# Fitting an antibody to a Providencia penicillin-binding protein

The site on this penicillin-binding protein from Providencia mixes charged side chains and histidines with hydrophobic ones. A binder has to cover the oily patches without stripping water from polar groups that it cannot pair with.

Target sequence: MKITITISDGTVPAKSYDAFTDELRARVLEVYPGSDLYIIHDSGATTFETSGFHNDKEVHIVLHELVEDVLHHGHWSN

Starting antibody Fv: VH: EVQLVESGAEVKKPGSSVKVSCKASGDILFYLLVSWVRQAPGQGLEWMGGIDQLLGTTNYAQKFQGRVTITADESTSTAYMELSSLRSEDTAVYYCARPPTGRSEPLRLRSGLGVWGQGTTVTVSS VL: QSALTQPASVSGSLGQSVTISCTGSSSNIGGDDVVSWYQQHPGKAPNLMIYDTDRLSGVSNRFSGSKSGNTASLTISGLQAEDEADYYCSSLDESYVYVFGGGTKLTVL

Here is the predicted structure of the unmutated complex.
Amino acid sequence: MKITITISDGTVPAKSYDAFTDELRARVLEVYPGSDLYIIHDSGATTFETSGFHNDKEVHIVLHELVEDVLHHGHWSN
Amino acid sequence: EVQLVESGAEVKKPGSSVKVSCKASGDILFYLLVSWVRQAPGQGLEWMGGIDQLLGTTNYAQKFQGRVTITADESTSTAYMELSSLRSEDTAVYYCARPPTGRSEPLRLRSGLGVWGQGTTVTVSS
Amino acid sequence: QSALTQPASVSGSLGQSVTISCTGSSSNIGGDDVVSWYQQHPGKAPNLMIYDTDRLSGVSNRFSGSKSGNTASLTISGLQAEDEADYYCSSLDESYVYVFGGGTKLTVL
């Protein structure tokens, strides 16, 4: 299973990209262990691309919720 | 916890527009997943639409399609709802609301609307 | 009208149990939509109590949610005076589109 998360630039300060990415990676792999996970910061809206899952739509819902939770409750901004 | 603070009460004439703001506070600048819900005097809750600024999507209830515009300003952590062509039946309290932001489970965003603004009274009268 | 139907009112005596129904269809309650319950006291914003069968933190275990077929139910046991309020069900699809029921006024005798 492959997961690519593209995070819109400006979602977090650039100095926090690595810390945010590390925390998000840990959260995603807790739910989808063994997945090939790629987290990219780029212009445009935040997107999710997945392959090898039975229900990609359900996975995108979970990924959206994980990103939101890390944004609001993560420790990356310390 | 995120708090939602709405703009003050409005008195409007029929045919005009109203724009209600909803500022998220107590948090880092964040992209919004916010719904707008109204309640006319003595009546039930009515979902108008919502914005997911993180994904760049906006959805409207069919009843309000064409009259409602929901936007967000990330620099101020503020969502807006603008309702045009006002009628007397648009007299209501307008709430902004979002899913809870409590930490513990990765699926909490699909738990309904757990954080509510205080409501903005809009009165449409001639 | 709403796609979710609730009774307009229910009543019960202190200490009794009441059940508030919310009837939809196979496309919402009978399908994959999340069903939630809100309590609203006069002059206040709604308060989310339950989603599916899970209570939010701080909500008394006197409140429980269940679903069977196209009908969701909120059961309130051990009725107390402060339970007198309006109660709304909602459905929530995977695109965060909400529908509210018409509301039920609970009177506690």
């Amino acid at each position: 299973m492959k997961i690519t998360i593209t995070i819109s630039d400006g979602t977090v300060p650039a100095k926090s990209y690595d810390a945010f990415t590390d925390e998000l990676r840990a959260r995603v792999l807790e739910v989808y262990p063994g997945s090939d996970l790629y987290i990219i910061h780029d212009s445009g809206a935040t997107t999710f691309e997945t392959s090898g899952f039975h229900n990609d739509k359900e996975v995108h819902i979970v990924l959206h919720e994980l990103v939101e939770d890390v944004l609001h409750h993560g420790h990356w901004s310390n | 916890e995120v708090q939602l603070v709405e703009s003050g009460a409005e008195v409007k004439k029929p045919g005009s527009s109203v724009k209600v703001s909803c500022k998220a506070s107590g948090d880092i600048l964040f992209y919004l997943l916010v719904s707008w819900v109204r309640q006319a005097p003595g009546q039930g809750l009515e979902w108008m639409g919502g914005i997911d600024q993180l994904l760049g999507t906006t959805n409207y209830a069919q009843k309000f399609q064409g009259r409602v515009t929901i936007t967000a300003d990330e620099s101020t952590s503020t969502a807006y709802m603008e309702l045009s062509s006002l009628r007397s039946e648009d007299t209501a309290v307008y709430y902004c609301a979002r899913p809870p932001t409590g930490r513990s489970e990765p699926l909490r965003l699909r738990s309904g609307l757990g954080v509510w603004g205080q409501g903005t009274t809009v009165t449409v009268s001639s | 009208q709403s796609a979710l139907t609730q009774p307009a009112s229910v009543s019960g005596s202190l200490g009794q149990s009441v059940t508030i129904s919310c009837t939809g269809s196979s496309s919402n309650i009978g399908g994959d939509d999340v069903v939630s319950w809100y309590q609203q006291h006069p002059g206040k914003a709604p308060n989310l109590m339950i989603y599916d069968t899970d209570r939010l933190s701080g909500v008394s275990n006197r409140f429980s949610g269940s679903k069977s077929g196209n009908t969701a139910s909120l059961t309130i046991s051990g009725l107390q005076a402060e339970d007198e309020a309006d109660y709304y069900c909602s459905s929530l699809d995977e695109s965060y589109v909400y529908v509210f029921g018409g509301g039920t006024k609970l009177t506690v005798l």

Numbering runs sequentially along each chain and follows no antibody scheme. All structures, and all verdicts on whether a replacement helps, harms or preserves binding, are computed rather than measured. Each trial is compared with the parent sequence, the best design so far, and only replacements from a higher-ranking trial are carried forward.

## The CDR loops of both chains

What happens with light-chain Y96->N, in CDR-L3?

It ranks lower. A small polar amide replaces a broad aromatic ring, but neither the starting design nor this variant is placed reliably on the target, so no contact explains the result.

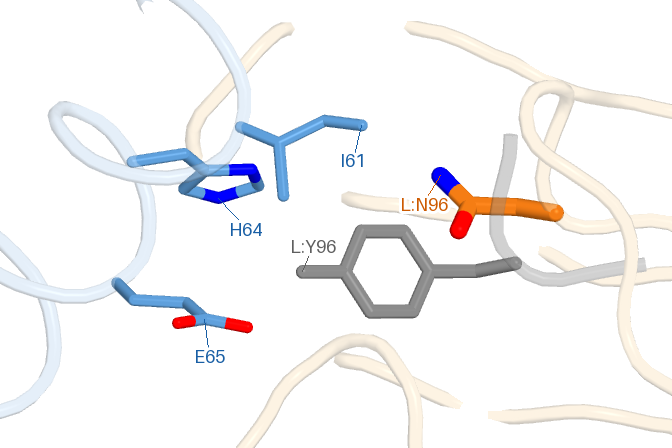
Light-chain Y96->N is shown with target I61, H64 and E65, with the old side chain gray, the new one orange and the target's residues blue. Dashes in these pictures mark polar contacts in a single prediction; only those that persist from model to model count as bonds in the text.

How do heavy-chain Y31->S and L55->W fare together?

The pair is predicted to impair binding. CDR-H1 loses a ring while CDR-H2 gains a bulky one. There is no dependable structure to interpret, and the trial cannot separate their effects.

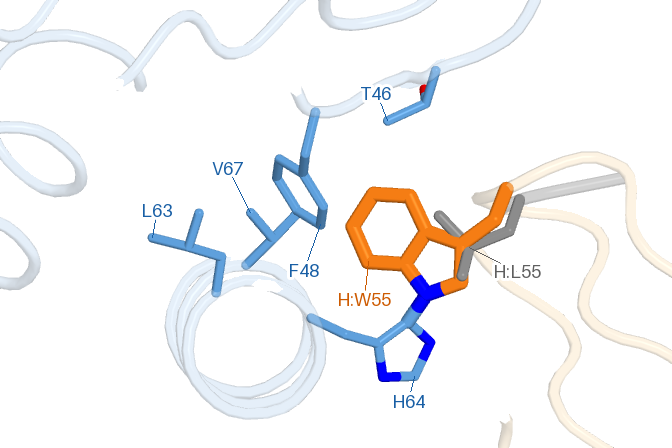
Heavy-chain L55->W is shown with target T46, F48, L63, H64 and V67.

What about heavy-chain L54->H with R103->I?

By the model, this variant is less likely to bind. CDR-H2 becomes more polar and CDR-H3 loses a positive charge, but the docking is uncertain and either could be responsible.

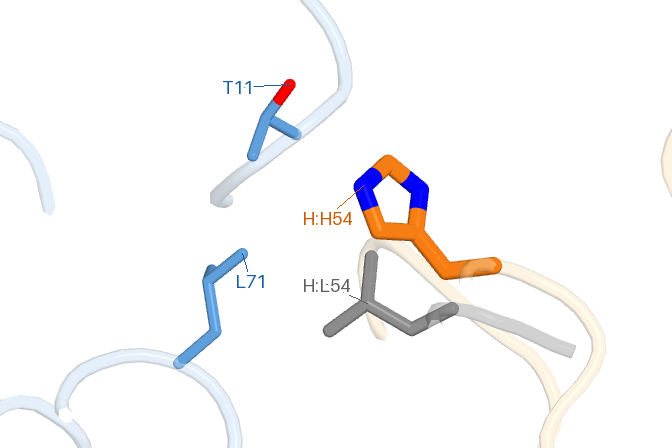
Heavy-chain L54->H is shown with target T11 and L71, the old binder laid onto the new pose.

Does heavy-chain L55->T suit CDR-H2?

No, it ranks below the parent sequence. Threonine is shorter and more polar than leucine, so lost hydrophobic surface is a possible cause, though no trustworthy contacts confirm it.

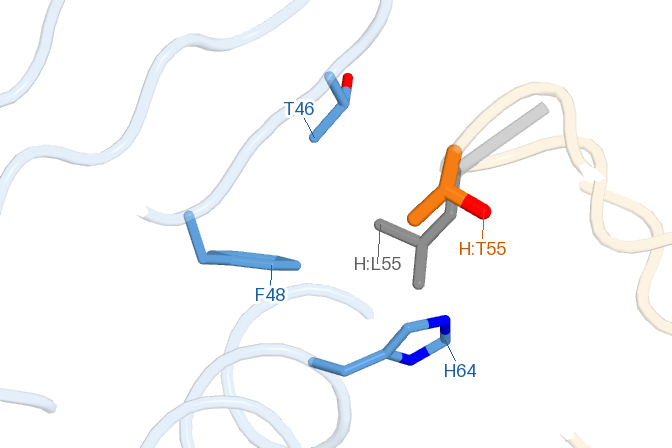
Heavy-chain L55->T is shown with target T46, F48 and H64.

What comes of pairing heavy-chain L33->Y with light-chain E94->A?

Predicted binding is impaired. The trial adds bulk to CDR-H1 and removes an acid from CDR-L3, and with the complex unresolved, the reason stays open.

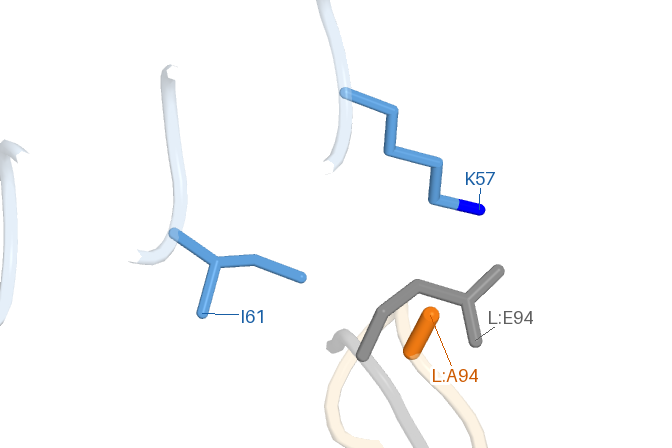
Light-chain E94->A is shown with target K57 and I61.

How does CDR-H1 take heavy-chain D27->H?

The ranking is about the same, and D27 stays. Both side chains can form hydrogen bonds, but the model settles on no partner for either at this stage.

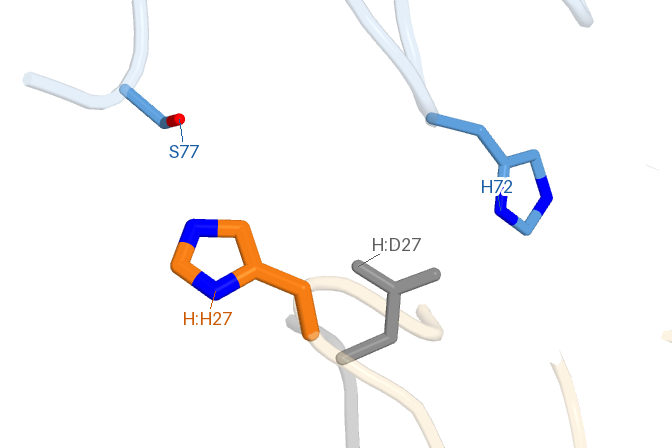
Heavy-chain D27->H is shown with target H72 and S77.

## CDR-L3 and CDR-H2

What does light-chain E94->I do?

It ranks lower. Both trials that remove this glutamate fare worse, which may reflect a preference for a polar residue, although only this one isolates the position and neither yields reliable contacts.

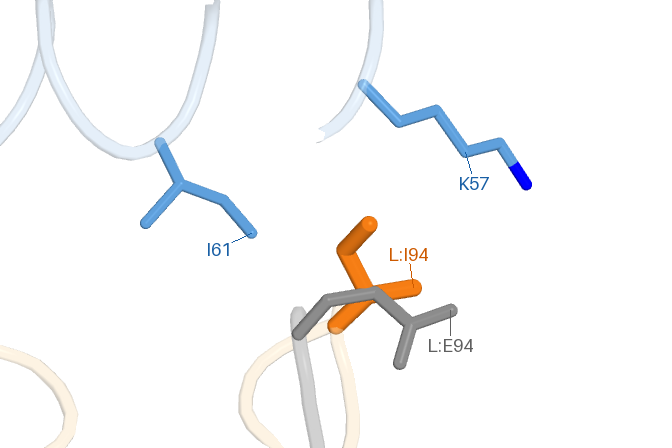
Light-chain E94->I is shown with target K57 and I61.

And light-chain Y96->A?

The model finds it less likely to bind. The binder's placement remains uncertain, but alanine and asparagine both fall short of tyrosine, suggesting that the large ring is useful.

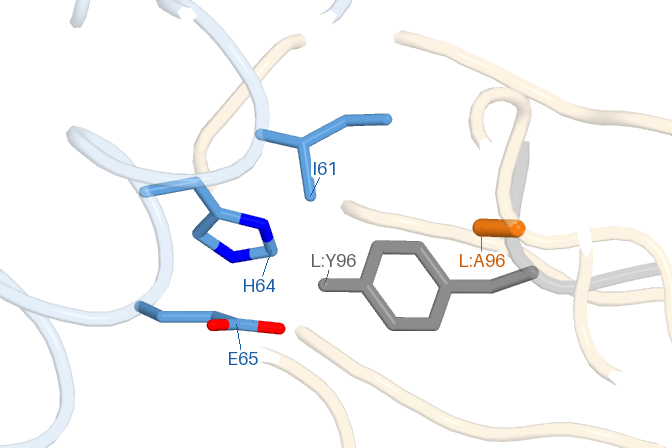
Light-chain Y96->A is shown with target I61, H64 and E65.

How does light-chain S95->P compare?

It ranks higher and joins the parent sequence. The binder now takes a well-defined position, with P95 just grazing target H60 and I61. Such light contact explains little. Because proline restricts the backbone, it may instead hold CDR-L3 in a shape that fits the target helix.

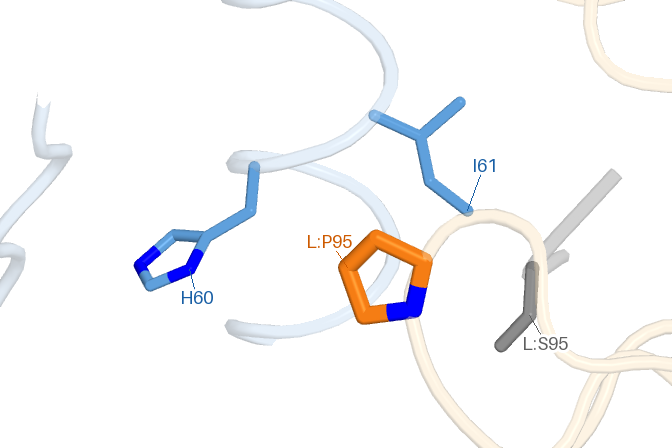
Light-chain S95->P is shown with target H60 and I61.

What is the effect of heavy-chain L54->Q?

It is predicted to impair binding severely. In the parent sequence, this CDR-H2 leucine rests against target T46, H64 and V67 and makes a backbone hydrogen bond to T46. With glutamine, the binder no longer docks reliably. A polar amide is probably costly to bury on this partly hydrophobic patch.

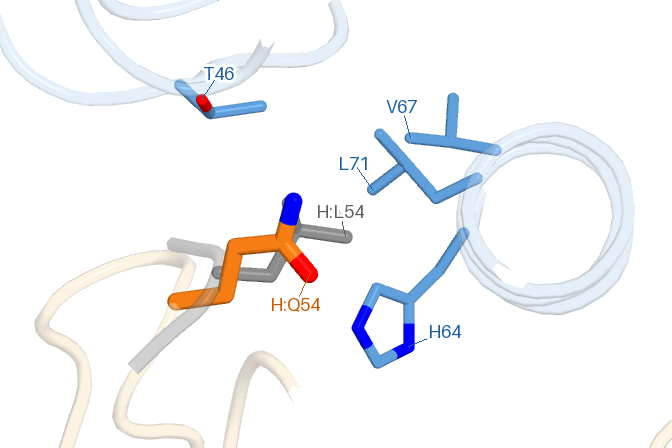
Heavy-chain L54->Q is shown with target T46, H64, V67 and L71.

What follows from heavy-chain D52->A, in the same loop?

The variant ranks far lower. The aspartate lies against target H64 and hydrogen-bonds to it, a bond that alanine's methyl group cannot make. The complex becomes uncertain again, suggesting that this polar pairing helps locate the loop.

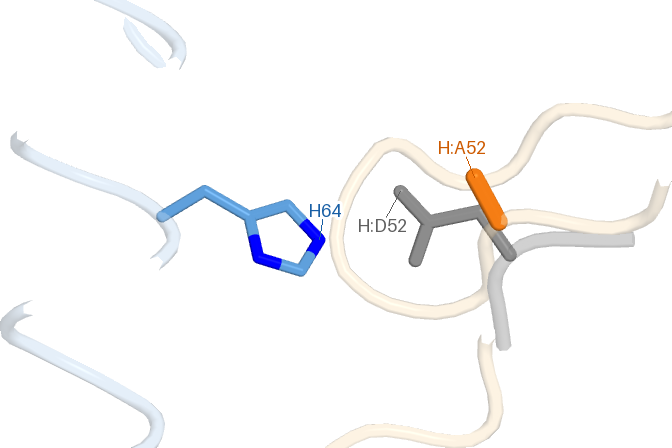
Heavy-chain D52->A is shown with target H64, the variant laid onto the earlier design's pose.

## The loops along the target helix

How do heavy-chain R110->K and light-chain G31->D fare?

They rank far higher, and both are carried forward. In CDR-H3, lysine keeps arginine's packing against target E65 but loses its salt bridge to target D69. Light-chain position 31, in CDR-L1, has no lasting target contact before or after.

Elsewhere, heavy-chain L29 gains contact with target E68, and light-chain P95 settles against target K57 and H60. Heavy-chain I28 loses a backbone hydrogen bond to target H72, while heavy-chain Y31 loses packing on target H64 and a hydrogen bond to target E68. This mixed exchange does not clearly explain so large a gain, and neither replacement can take sole credit.

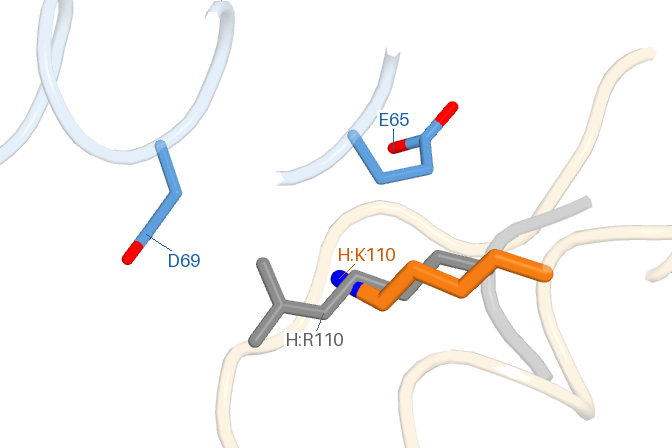
Heavy-chain R110->K is shown with target E65 and D69.

What about heavy-chain L29->I and L33->I, both in CDR-H1?

By the model, the variant is much less likely to bind. L29 lies against target E68 and H72, whereas I29 holds no steady contact. Position 33 goes from brushing target H64 and E65 to packing against H64. Isoleucine branches nearer the backbone, which may spoil the fit at position 29, though the trial does not isolate it.

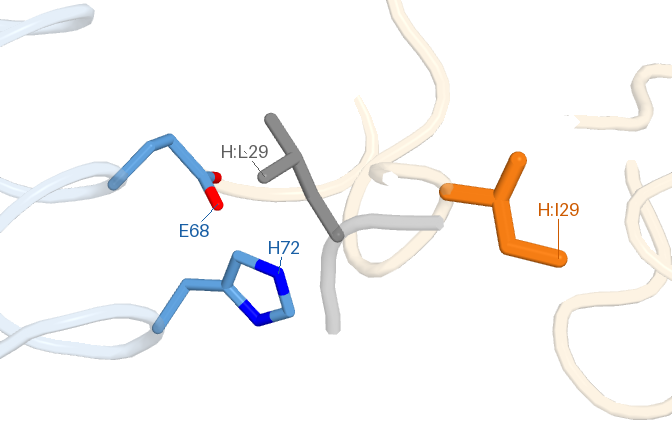
Heavy-chain L29->I is shown with target E68 and H72.

Does light-chain P95->W suit CDR-L3?

No, it ranks lower. Proline's contacts with target K57, H60 and I61 disappear, tryptophan finds no stable substitute, and the binder shifts. Heavy-chain L29, L107 and S111 lose contact with target E68, V62 and I61, respectively.

In exchange, heavy-chain F30 meets target W76, heavy-chain R98 forms a salt bridge with target E68, and light-chain D32 hydrogen-bonds to the backbone of target K57. Since proline outranks both serine and tryptophan, loop shape seems to matter more than size here.

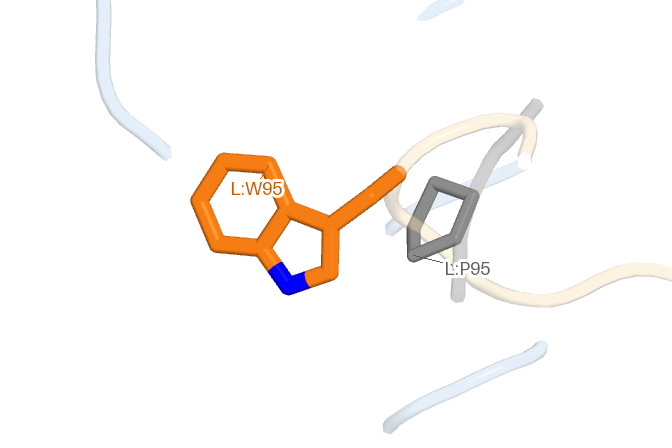
Light-chain P95->W is shown with the old binder laid onto the new pose and no target residue close enough to draw.

What do heavy-chain K110->R and S111->T do in CDR-H3?

They are predicted to impair binding greatly. K110 contacts target E65 and S111 contacts target I61, but neither successor stays in touch with the target. Packing is also lost between heavy-chain L29 and target E68, light-chain D32 and target H54, and light-chain P95 and target H60, although heavy-chain R98 gains a salt bridge to target E68. The result fits a preference for lysine, but threonine's extra methyl could equally be the cause.

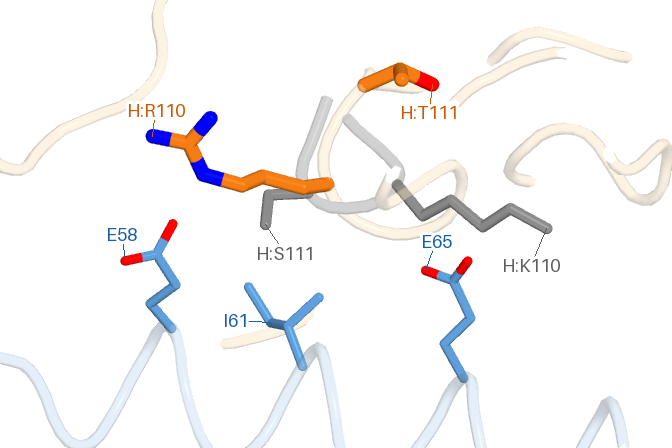
Heavy-chain K110->R and S111->T are shown with target E58, I61 and E65.

## CDR-H1 and CDR-H2 beside the target's strands

How does heavy-chain L55->F compare?

It ranks far lower. Both side chains sit against target T46, F48 and H64, so the contacts do not explain the drop. Threonine also ranks lower here, as does tryptophan in a paired trial, suggesting a need for leucine's particular size and shape.

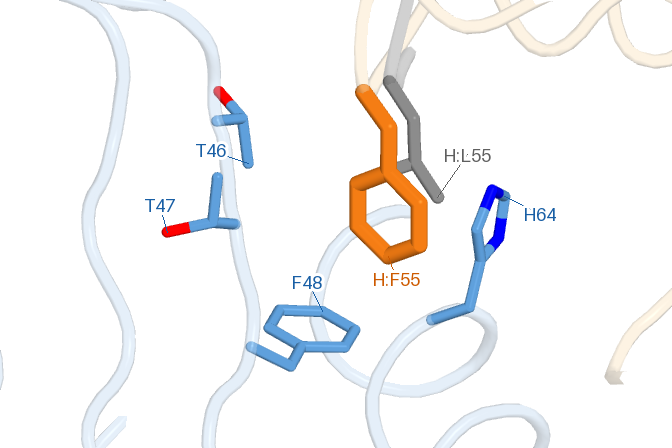
Heavy-chain L55->F is shown with target T46, T47, F48 and H64.

What happens with heavy-chain F30->K and G56->E?

The pair is predicted to improve binding and enters the parent sequence. F30 rests on target L71, while K30 only skims target G10. E56 reaches target A45, where glycine has no steady contact, and heavy-chain Y31 loses its packing on target E68. The added CDR-H2 contact may help, and charged tips can stay hydrated at an interface edge, but the two contributions cannot be separated.

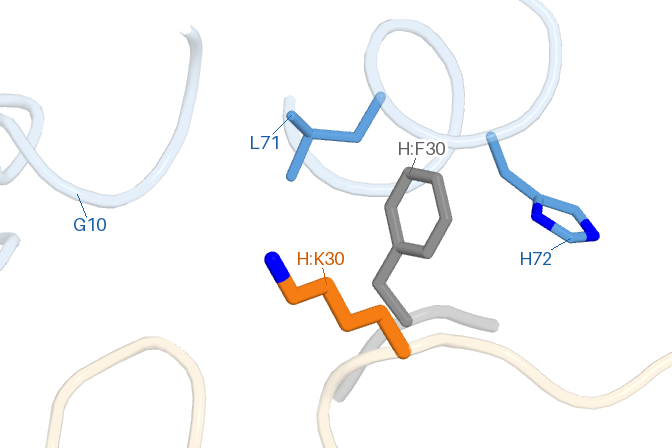
Heavy-chain F30->K is shown with target G10, L71 and H72.

What comes of heavy-chain L55->F with light-chain Y96->F?

The model finds this variant far less likely to bind. F55 still meets target T46, F48 and H64, and F96 keeps tyrosine's contacts with target I61 and H64. Heavy-chain E56 leaves target A45, while heavy-chain I28 gains a backbone hydrogen bond to target H72 and light-chain P95 gains packing on target I61. L55->F alone ranks far lower in its earlier trial, so this says little about the tyrosine hydroxyl.

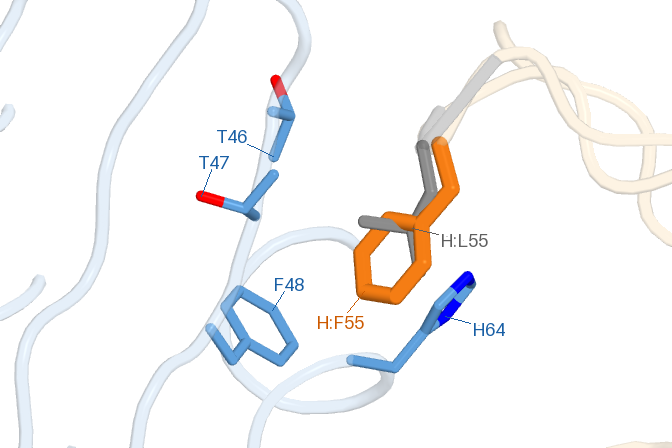
Heavy-chain L55->F is shown with target T46, T47, F48 and H64.

## The whole interface

The best design ranks far higher than the start. It carries heavy-chain F30->K, G56->E and R110->K with light-chain G31->D and S95->P.

Its sequence: VH: EVQLVESGAEVKKPGSSVKVSCKASGDILKYLLVSWVRQAPGQGLEWMGGIDQLLETTNYAQKFQGRVTITADESTSTAYMELSSLRSEDTAVYYCARPPTGRSEPLRLKSGLGVWGQGTTVTVSS VL: QSALTQPASVSGSLGQSVTISCTGSSSNIGDDDVVSWYQQHPGKAPNLMIYDTDRLSGVSNRFSGSKSGNTASLTISGLQAEDEADYYCSSLDEPYVYVFGGGTKLTVL

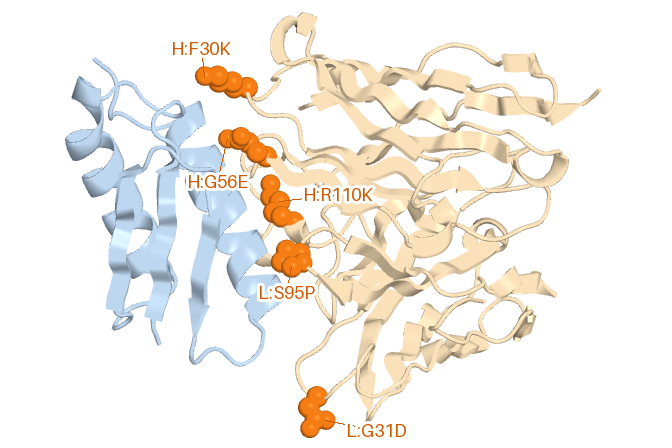
The whole complex is shown with the target pale blue, the binder pale orange and the side chains that differ from the start as orange spheres.

What does this target want from a binder?

The predictions favor closely fitted packing around target H64. Heavy-chain D52 supplies a hydrogen bond to it, heavy-chain L54 and L55 cover the patch that includes target F48 and V67, and light-chain Y96 lays a ring on target I61 and H64. On either side, they favor a rigid proline at light-chain 95 and, less certainly, leucine at heavy-chain 29 and a small serine at heavy-chain 111.

Around this core, the best model pairs charges. Heavy-chain R103, R108 and K110 form salt bridges with target D69, E58 and E65, respectively, and light-chain D33 with target K57, though no trial tests these individually.

The predictions argue against glutamine at heavy-chain 54, threonine or an aromatic ring at heavy-chain 55, tryptophan at light-chain 95, and trimming heavy-chain D52 or light-chain Y96. Even replacements that look conservative can carry a large predicted cost at this site.